# Designing a minibinder against an Amycolatopsis NTF2 family protein

Our target was a nuclear transport factor 2 family protein from an unclassified Amycolatopsis, possibly just one domain of it.

Target sequence: MTQAVVSRETLAEIQDFYARQVQAMDNGRYAEFADTFAEDCAFTPVKNQSTAHGRQAIVAKLDDFARTLSGNGEQRRHWMSMSVIDEAGPGEYDVVSYALVTNTAPGEPPKLHWSGEIVDRLVREGDRLRVRTRAVNSDSIA

Starting binder: SAAELDRELVGNLEFLLFLGGLSLADVRAGKEYIRRYRRRHPDAPISWDDLMAYVLEARARRAQ

The predicted pose of the binder on its target:
């Protein structure tokens, strides 16, 4: 009934989870990134728009990105921070994080690509955390 | 159905926005291509490669 404040250990674990997840994505380790999602996940990259269902749908989209847009020399970095974490049940967490995404072409200053919120339900599966649902609220699309 | 396939293409564009590979202008261009193509070709599938070629060409024109 009452939402529980997570322990410092759980807070640190979730922060580490996101750091590893975004660094995997930004550095082209797409199998590792996809593995951070539950097999039956739902990912809505623009709130109230299309939803990708299941880990394999995410893999397919990353393959399309790798084929068409990767290798252009640009470095993207997803900066997730300022996370508010609430325990929603045993091994289930509601997380709202701020996100900034920068894109940097060789020889150019970094450019802000988008900013917004990432709204996640995380679940514990064994010793692993995984994203069960993700919705992204980009400020540019409001 | 063609509608389901088109929705998946839109979802792919939106995922690439999240990844930082496409701008909002790029996504809008892709949605316009899908809408125009579907009007002229009610049932034919849209090629991802053709869609992305259009999007990147439109990007290049905006940069001039």
């Amino acid at each position: 009934m009452t939402q529980a404040v997570v322990s410092r250990e759980t807070l640190a674990e979730i922060q580490d989870f996101y750091a590893r997840q975004v660094q995997a994505m930004d550095n082209g380790r797409y199998a590792e990134f996809a593995d951070t999602f539950a097999e039956d996940c739902a990912f809505t990259p623009v709130k109230n728009q299309s939803t990708a269902h299941g880990r394999q749908a995410i893999v397919a989209k990353l393959d399309d990105f790798a084929r068409t847009l990767s290798g252009n020399g640009e470095q993207r970095r997803h900066w997730m921070s300022m996370s508010v974490i609430d325990e929603a049940g045993p091994g289930e967490y509601d997380v709202v994080s701020y996100a900034l995404v920068t894109n940097t072409a060789p020889g150019e200053p970094p450019k802000l690509h988008w900013s917004g919120e990432i709204v996640d339900r995380l679940v514990r599966e064994g010793d692993r955390l995984r994203v069960r649902t993700r919705a992204v609220n980009s400020d540019s699309i409001a | 159905s063609a509608a389901e396939l088109d929705r998946e293409l839109v979802g792919n564009l939106e995922f690439l926005l999240f990844l930082g590979g496409l701008s909002l202008a790029d996504v809008r261009a892709g949605k316009e291509y899908i809408r125009r193509y579907r009007r002229r070709h009610p049932d034919a599938p849209i090629s991802w490669d053709d869609l992305m070629a259009y999007v990147l060409e439109a990007r290049a024109r905006r940069a001039q």

Every structure and every effect of a mutation here was computed, and none was measured.

## Round 1

Once L17Q and D49H were made, the binder was predicted to grip the target more loosely than the template, our best design so far. In the binder's first helix, Leu17 had made a backbone hydrogen bond to target Trp114, which the glutamine only brushed. In its third helix, histidine gave up Asp49's salt bridge to target Arg67. Either loss could have mattered.

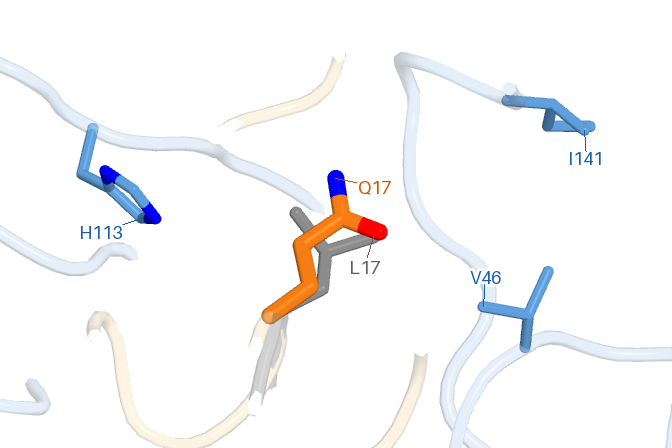
Binder mutation L17Q near target Val46, His113 and Ile141, with the old side chain gray, the new one orange and target residues blue. Dashes in these pictures mark polar contacts in a single prediction; a bond that most other predictions lack is treated as absent in the text.

## Round 2

With E14N, G20E and L24I, predicted affinity fell sharply. The binder could no longer be placed reliably, so we had only the old contacts to go on. Binder Gly20 had sat in a loop beside target Arg76, Val101 and His113, perhaps with little room for glutamate. The other mutations changed side chains resting on target Val46 and Ile141.

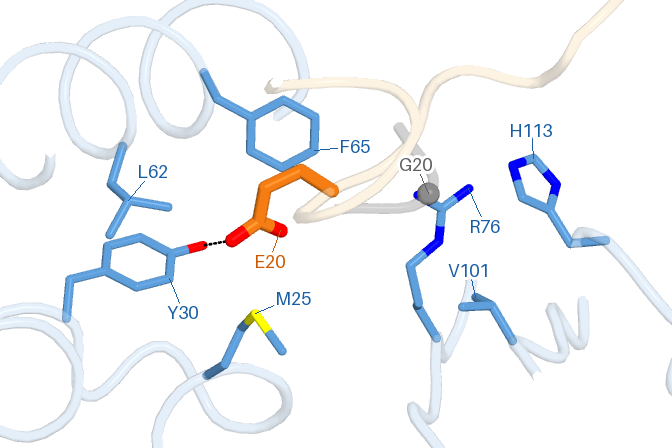
G20E among target Phe65, Arg76, Val101 and His113.

## Round 3

For N12H with F18K, the prediction was much worse binding, again with no trustworthy placement. Binder Asn12 had hydrogen-bonded to target Lys61, while binder Phe18 had nestled among the target's Met25, Phe43, His78, Trp114 and Val136. Burying a charged lysine in such a greasy pocket was probably costly.

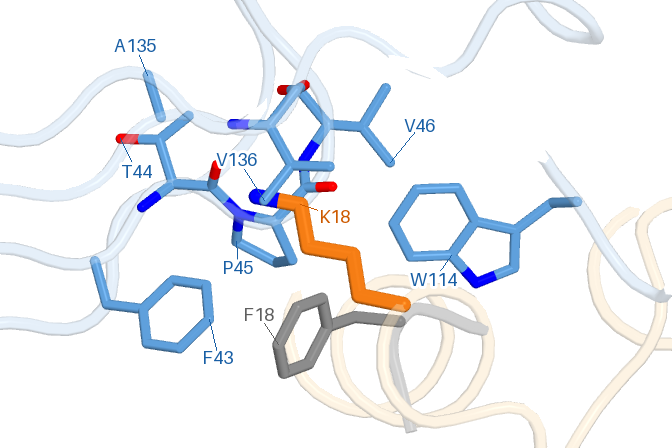
F18K laid onto the earlier design's pose, near target Phe43, Trp114 and Val136.

## Round 4

Next came L16W, L24Q and W48Y, and the modelled hold tightened. Binder Trp16 kept the leucine's contact with target Phe65, reached Asp64 and hydrogen-bonded to the backbone of Lys61. In the binder's second helix, Gln24 added a hydrogen bond to target Ser138.

Where binder Trp48 had simply leaned on the target's helix, tyrosine hydrogen-bonded to Thr68 and the Asp64 backbone. Each new side chain had found a polar partner, so none could take sole credit. This became the template.

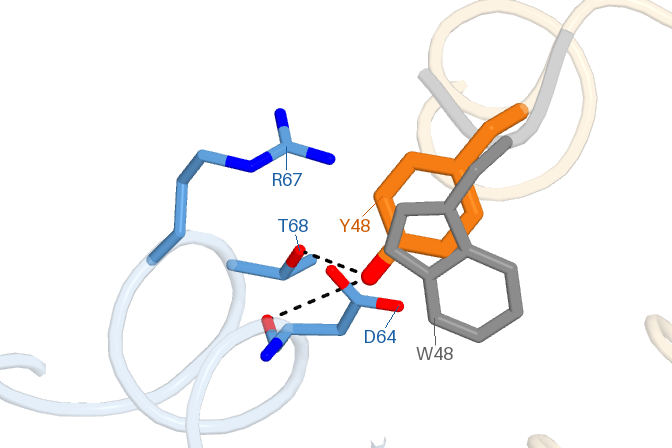
W48Y beside target Asp64, Arg67 and Thr68.

## Round 5

We assessed E14D with L19A, and the binder was predicted to underperform the template. The shorter aspartate lost binder Glu14's hydrogen bonds to target Ser50. Binder Leu19 had touched target Met25, Leu62 and Phe65, but alanine reached only Phe65, probably leaving a hydrophobic space unfilled.

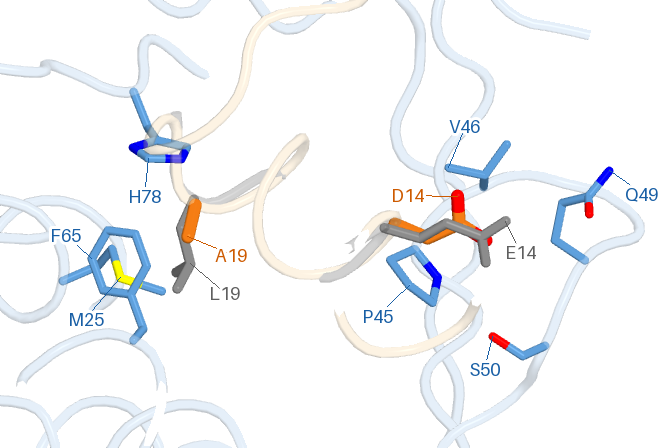
E14D and L19A with target Met25, Val46, Ser50 and Phe65.

## Round 6

Once F18V, L19I and M52D were in, the predicted grip was far looser. Binder Val18 kept backbone hydrogen bonding but lost target Met25 and Phe43, and binder Ile19 no longer met target Leu62 or Phe65. In the third helix, binder Met52 had rested on target Thr68, whereas aspartate put a negative charge near target Asp64. Poorer filling and repulsion may both have contributed.

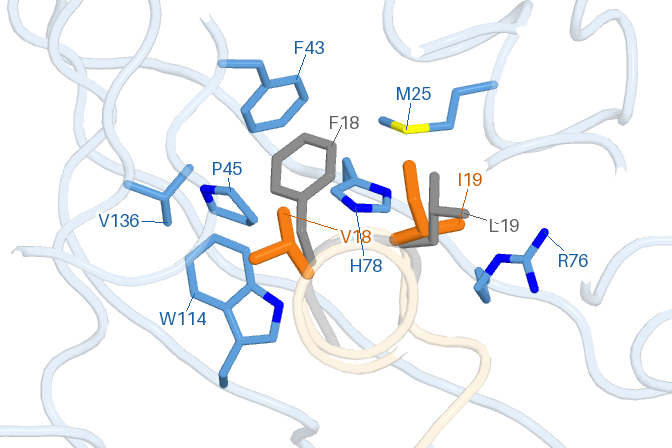
F18V and L19I among target Met25, Phe43, His78 and Trp114.

## Round 7

When the binder carried W16T and L19H, its expected affinity dropped steeply, and no dependable pose emerged. Both original side chains had lain against target Phe65. A small threonine and a polar histidine would presumably cover that hydrophobic surface poorly.

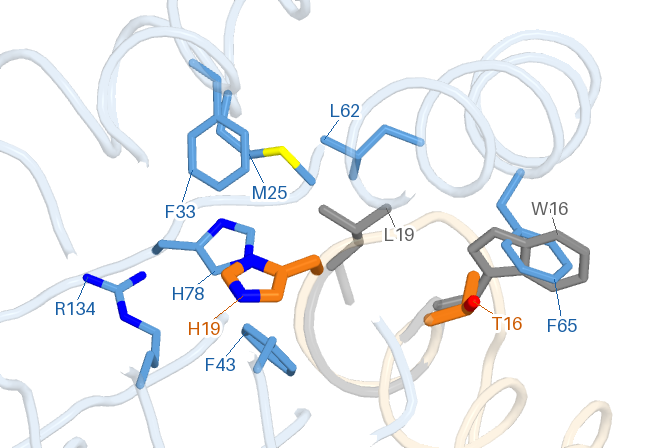
L19H and W16T near target Met25, Leu62 and Phe65.

## Round 8

The computed call on N12Y with Q24R was much worse. Binder Tyr12 traded the hydrogen bond to target Lys61 for one to Asp64, and binder Arg24 kept the glutamine's contacts with target Ser138 and Ser140. Nearby, binder Glu14 lost target Gln49 and Ser50, but these shifts hardly explained so large a drop.

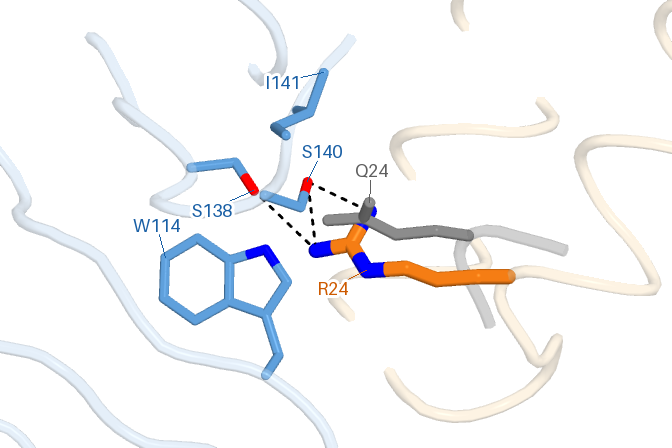
Q24R beside target Ser138, Ser140 and Ile141.

## Round 9

The change here was L17E with R59F, and the predicted hold was far looser, with the binder's position left uncertain. Glutamate brought a charge to where binder Leu17's backbone had bonded to target Trp114. Phenylalanine could not replace the salt bridge from Arg59, in the binder's third helix, to target Glu74.

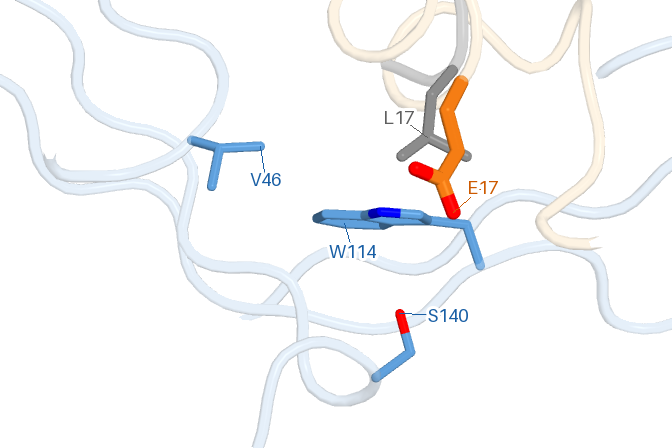
L17E near target Val46, Trp114 and Ser140.

## Round 10

With E14Y and A63R, the binder was predicted to outperform the template. Binder Tyr14 gave up the glutamate's hydrogen bonds to target Ser50 and laid its ring against the target's Pro45 and Val46, a hydrophobic patch on a loop.

Near the binder's C terminus, Ala63 had made no lasting contact. Arginine reached target Glu74 and formed a salt bridge, despite the like charge of target Lys111 nearby. Either mutation might have supplied the gain, and both were carried forward.

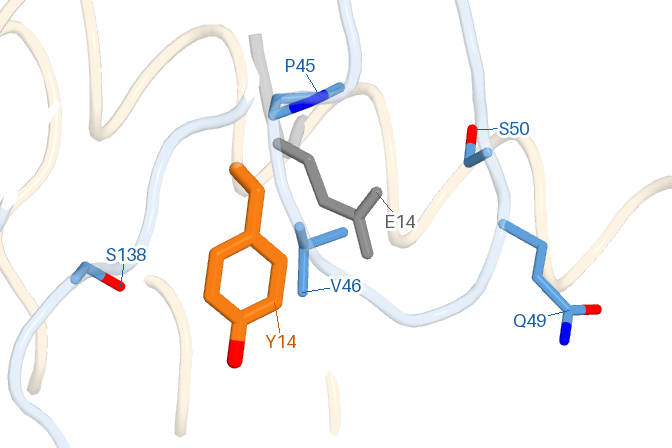
E14Y beside target Pro45, Val46, Gln49 and Ser50.

## Round 11

Once W16F and F18Y were made, the binder was expected to grip more tightly than the template. Binder Phe16 covered target Phe65 and Leu69, as the tryptophan had, and also touched Asp64.

Binder Tyr18 kept the phenylalanine's hydrophobic contacts and its backbone bonds to target His78 and Trp114, while adding a hydrogen bond to target Arg134. This suggested a greasy pocket with a polar partner within reach of a hydroxyl, though the mutations were not tested separately. The pair entered the template, even though binder Gln24 lost its bond to target Ser138.

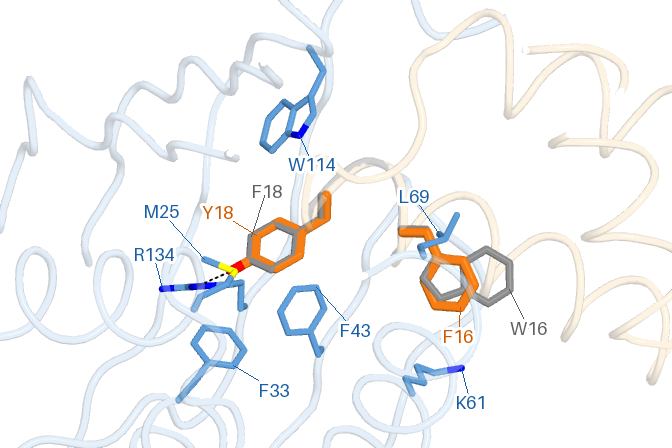
F18Y and W16F with target Phe33, Phe43, Leu69, Trp114 and Arg134.

## Round 12

With F16L and Y18L, predicted affinity fell a long way. Binder Leu18 still touched target Trp114 and Val136, but lost Met25, Phe33, Phe43 and the bond to Arg134. Binder Leu16 exchanged target Leu69 for Thr68. Being hydrophobic was apparently not enough, and the pocket seemed to need a ring's reach.

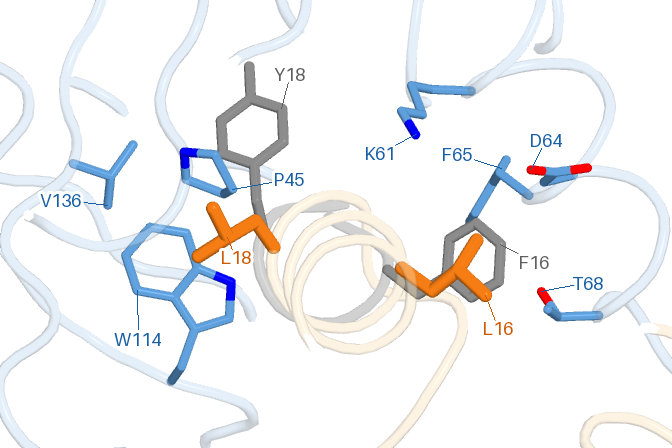
Y18L and F16L with target Asp64, Phe65, Trp114 and Val136.

## Round 13

For E8L with Y14I, the forecast was much worse binding. Binder position 8, in the first helix, only grazed the target with either side chain. Binder Ile14 kept target Pro45 and Val46 but lost Ile141, and the backbone bond from binder Gly20 to target His113 disappeared. The contacts did not clearly account for a fall this large.

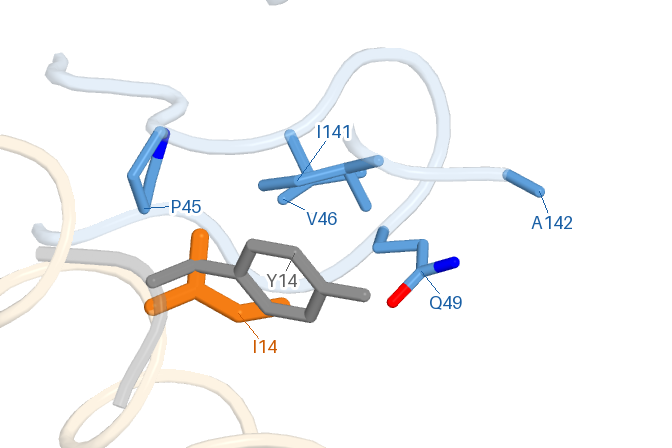
Y14I near target Pro45, Val46 and Ile141.

## Round 14

Then came R7Q, F16V and D49M, and the modelled hold was far looser. Binder position 7 stayed peripheral, but Val16 retained only target Phe65. Binder Met49 replaced the salt bridge to target Arg67 with a contact to Thr68, while its neighbour Tyr48 lost its hydrogen bonds. The binder seemed to have slackened along the target's helix.

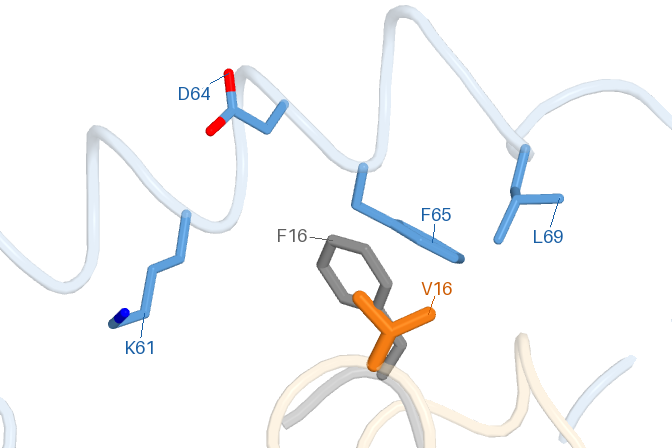
F16V beside target Lys61, Asp64, Phe65 and Leu69.

## Round 15

We assessed R7E with Y14N, and the binder was predicted to perform like the template, which we kept. Binder Asn14 lost target Pro45 and Ile141 but hydrogen-bonded to Gln49, while binder Glu7 gained a bond to target Ser50. Polar contacts may have compensated for the missing ring. This also made asparagine at 14 a less likely culprit in round 2.

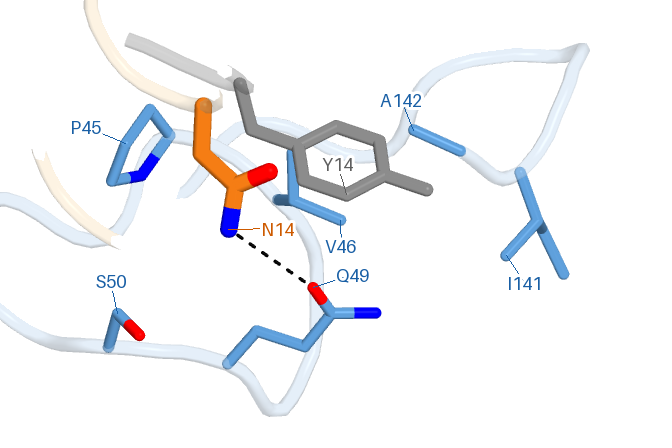
Y14N among target Pro45, Val46, Gln49 and Ser50.

## Round 16

Once G11S and R59K were made, the predicted grip was about as tight as before, and the template stayed. In the binder's first helix, serine added a hydrogen bond to the backbone of target Ser50, which glycine had only skimmed. Binder Lys59 preserved the salt bridge to target Glu74, although Tyr48 on the same binder helix lost its hydrogen bonds. Gains and losses may have cancelled.

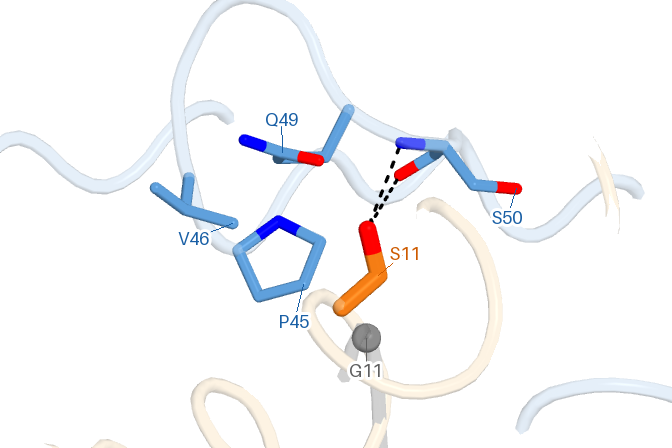
G11S near target Pro45, Val46, Gln49 and Ser50.

## Round 17

When the binder carried N12S and F15N, computed affinity plunged, and no reliable arrangement was found. Binder Phe15 had lain against the target's Phe43, Pro45, Lys61 and Leu62, a largely nonpolar surface that asparagine would probably fill badly. Shortening binder Asn12 also put its bond to target Lys61 at risk.

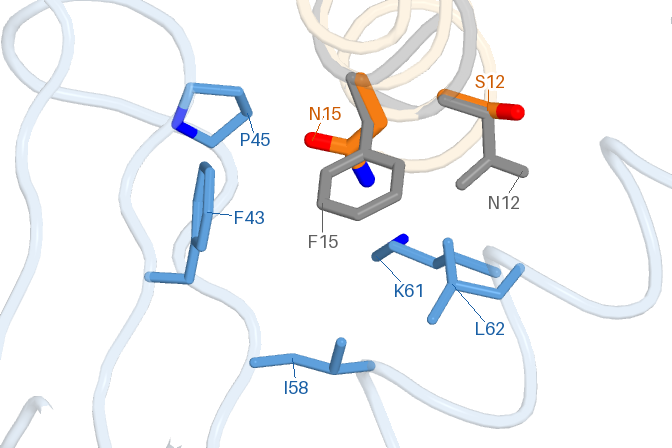
F15N and N12S laid onto the earlier design's pose, near target Phe43, Pro45, Lys61 and Leu62.

## Round 18

The predicted verdict on F16Y with G21V was much worse. Binder Tyr16 kept target Phe65 and Leu69 but lost Asp64. In the binder's loop, Val21 pressed against target Phe65, Leu69 and Arg76, which glycine had merely approached, and the neighbouring Gly20 lost its backbone bond to target Asn103. Valine may have distorted the turn, though the added hydroxyl could also have hurt.

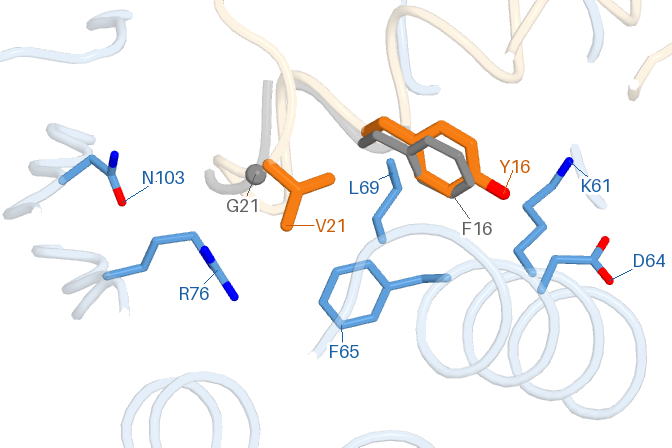
F16Y and G21V with target Asp64, Phe65, Leu69, Arg76 and Asn103.

## Round 19

The change was Y18I with Y48E, and the expected hold was far looser. Binder Ile18 kept the backbone bonds but lost target Met25, Phe33 and Arg134. Binder Glu48 surrendered the tyrosine's contacts along the target's helix and set a negative charge beside target Asp64, where repulsion was likely.

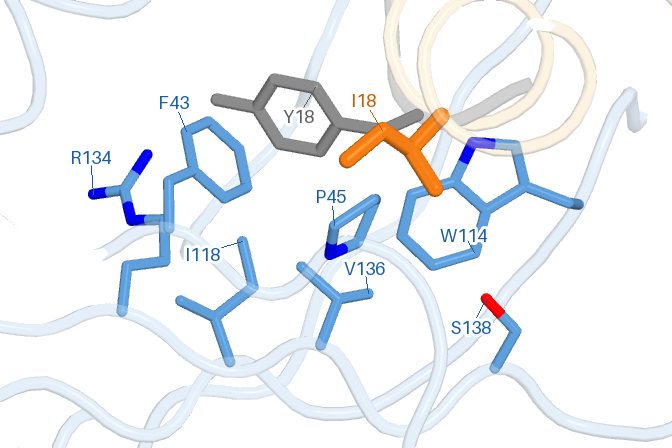
Y18I among target Phe43, Trp114, Arg134 and Val136.

## What this target wanted

The best design came from round 11 and carried E14Y, L16F, F18Y, L24Q, W48Y and A63R. It was predicted to bind far better than the starting binder, with a confidently modelled interface.

Final binder: SAAELDRELVGNLYFFLYLGGLSQADVRAGKEYIRRYRRRHPDAPISYDDLMAYVLEARARRRQ

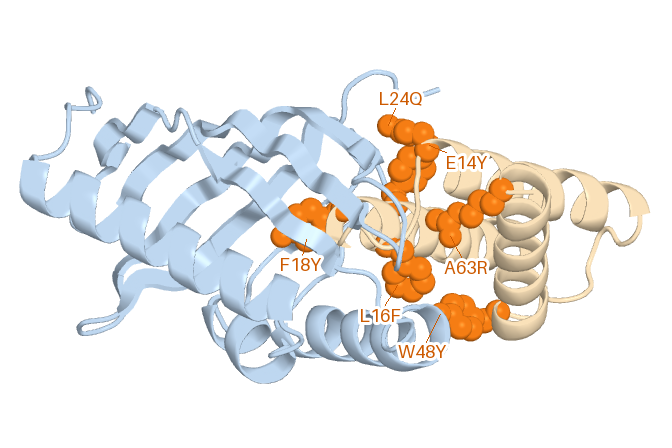
The final complex, with the target pale blue, the binder pale orange and side chains that differ from the start as orange spheres.

Because mutations always came in groups, the lessons for single positions remained inferences. The predictions favored a hydrophobic end to the binder's first helix. Position 18 wanted an aromatic ring in the pocket around target Met25, Phe33, Phe43 and Trp114, with tyrosine also reaching Arg134. Binder Phe15 and Leu19 filled the adjoining space, and phenylalanine or tryptophan at 16 covered target Phe65. Binder position 14 took tyrosine, or asparagine when paired with Glu7.

Around that core, the predictions favored keeping binder Asn12 against target Lys61, Leu17 against target Trp114, and glycines at 20 and 21. On the binder's third helix, they favored Tyr48 and Met52 beside target Thr68, Asp49 opposite target Arg67, and positive side chains at 59 and 63 facing target Glu74.

They argued against shrinking the core side chains or making them strongly polar, crowding the glycine loop, and placing acids at binder positions 48 or 52, next to the target's Asp64.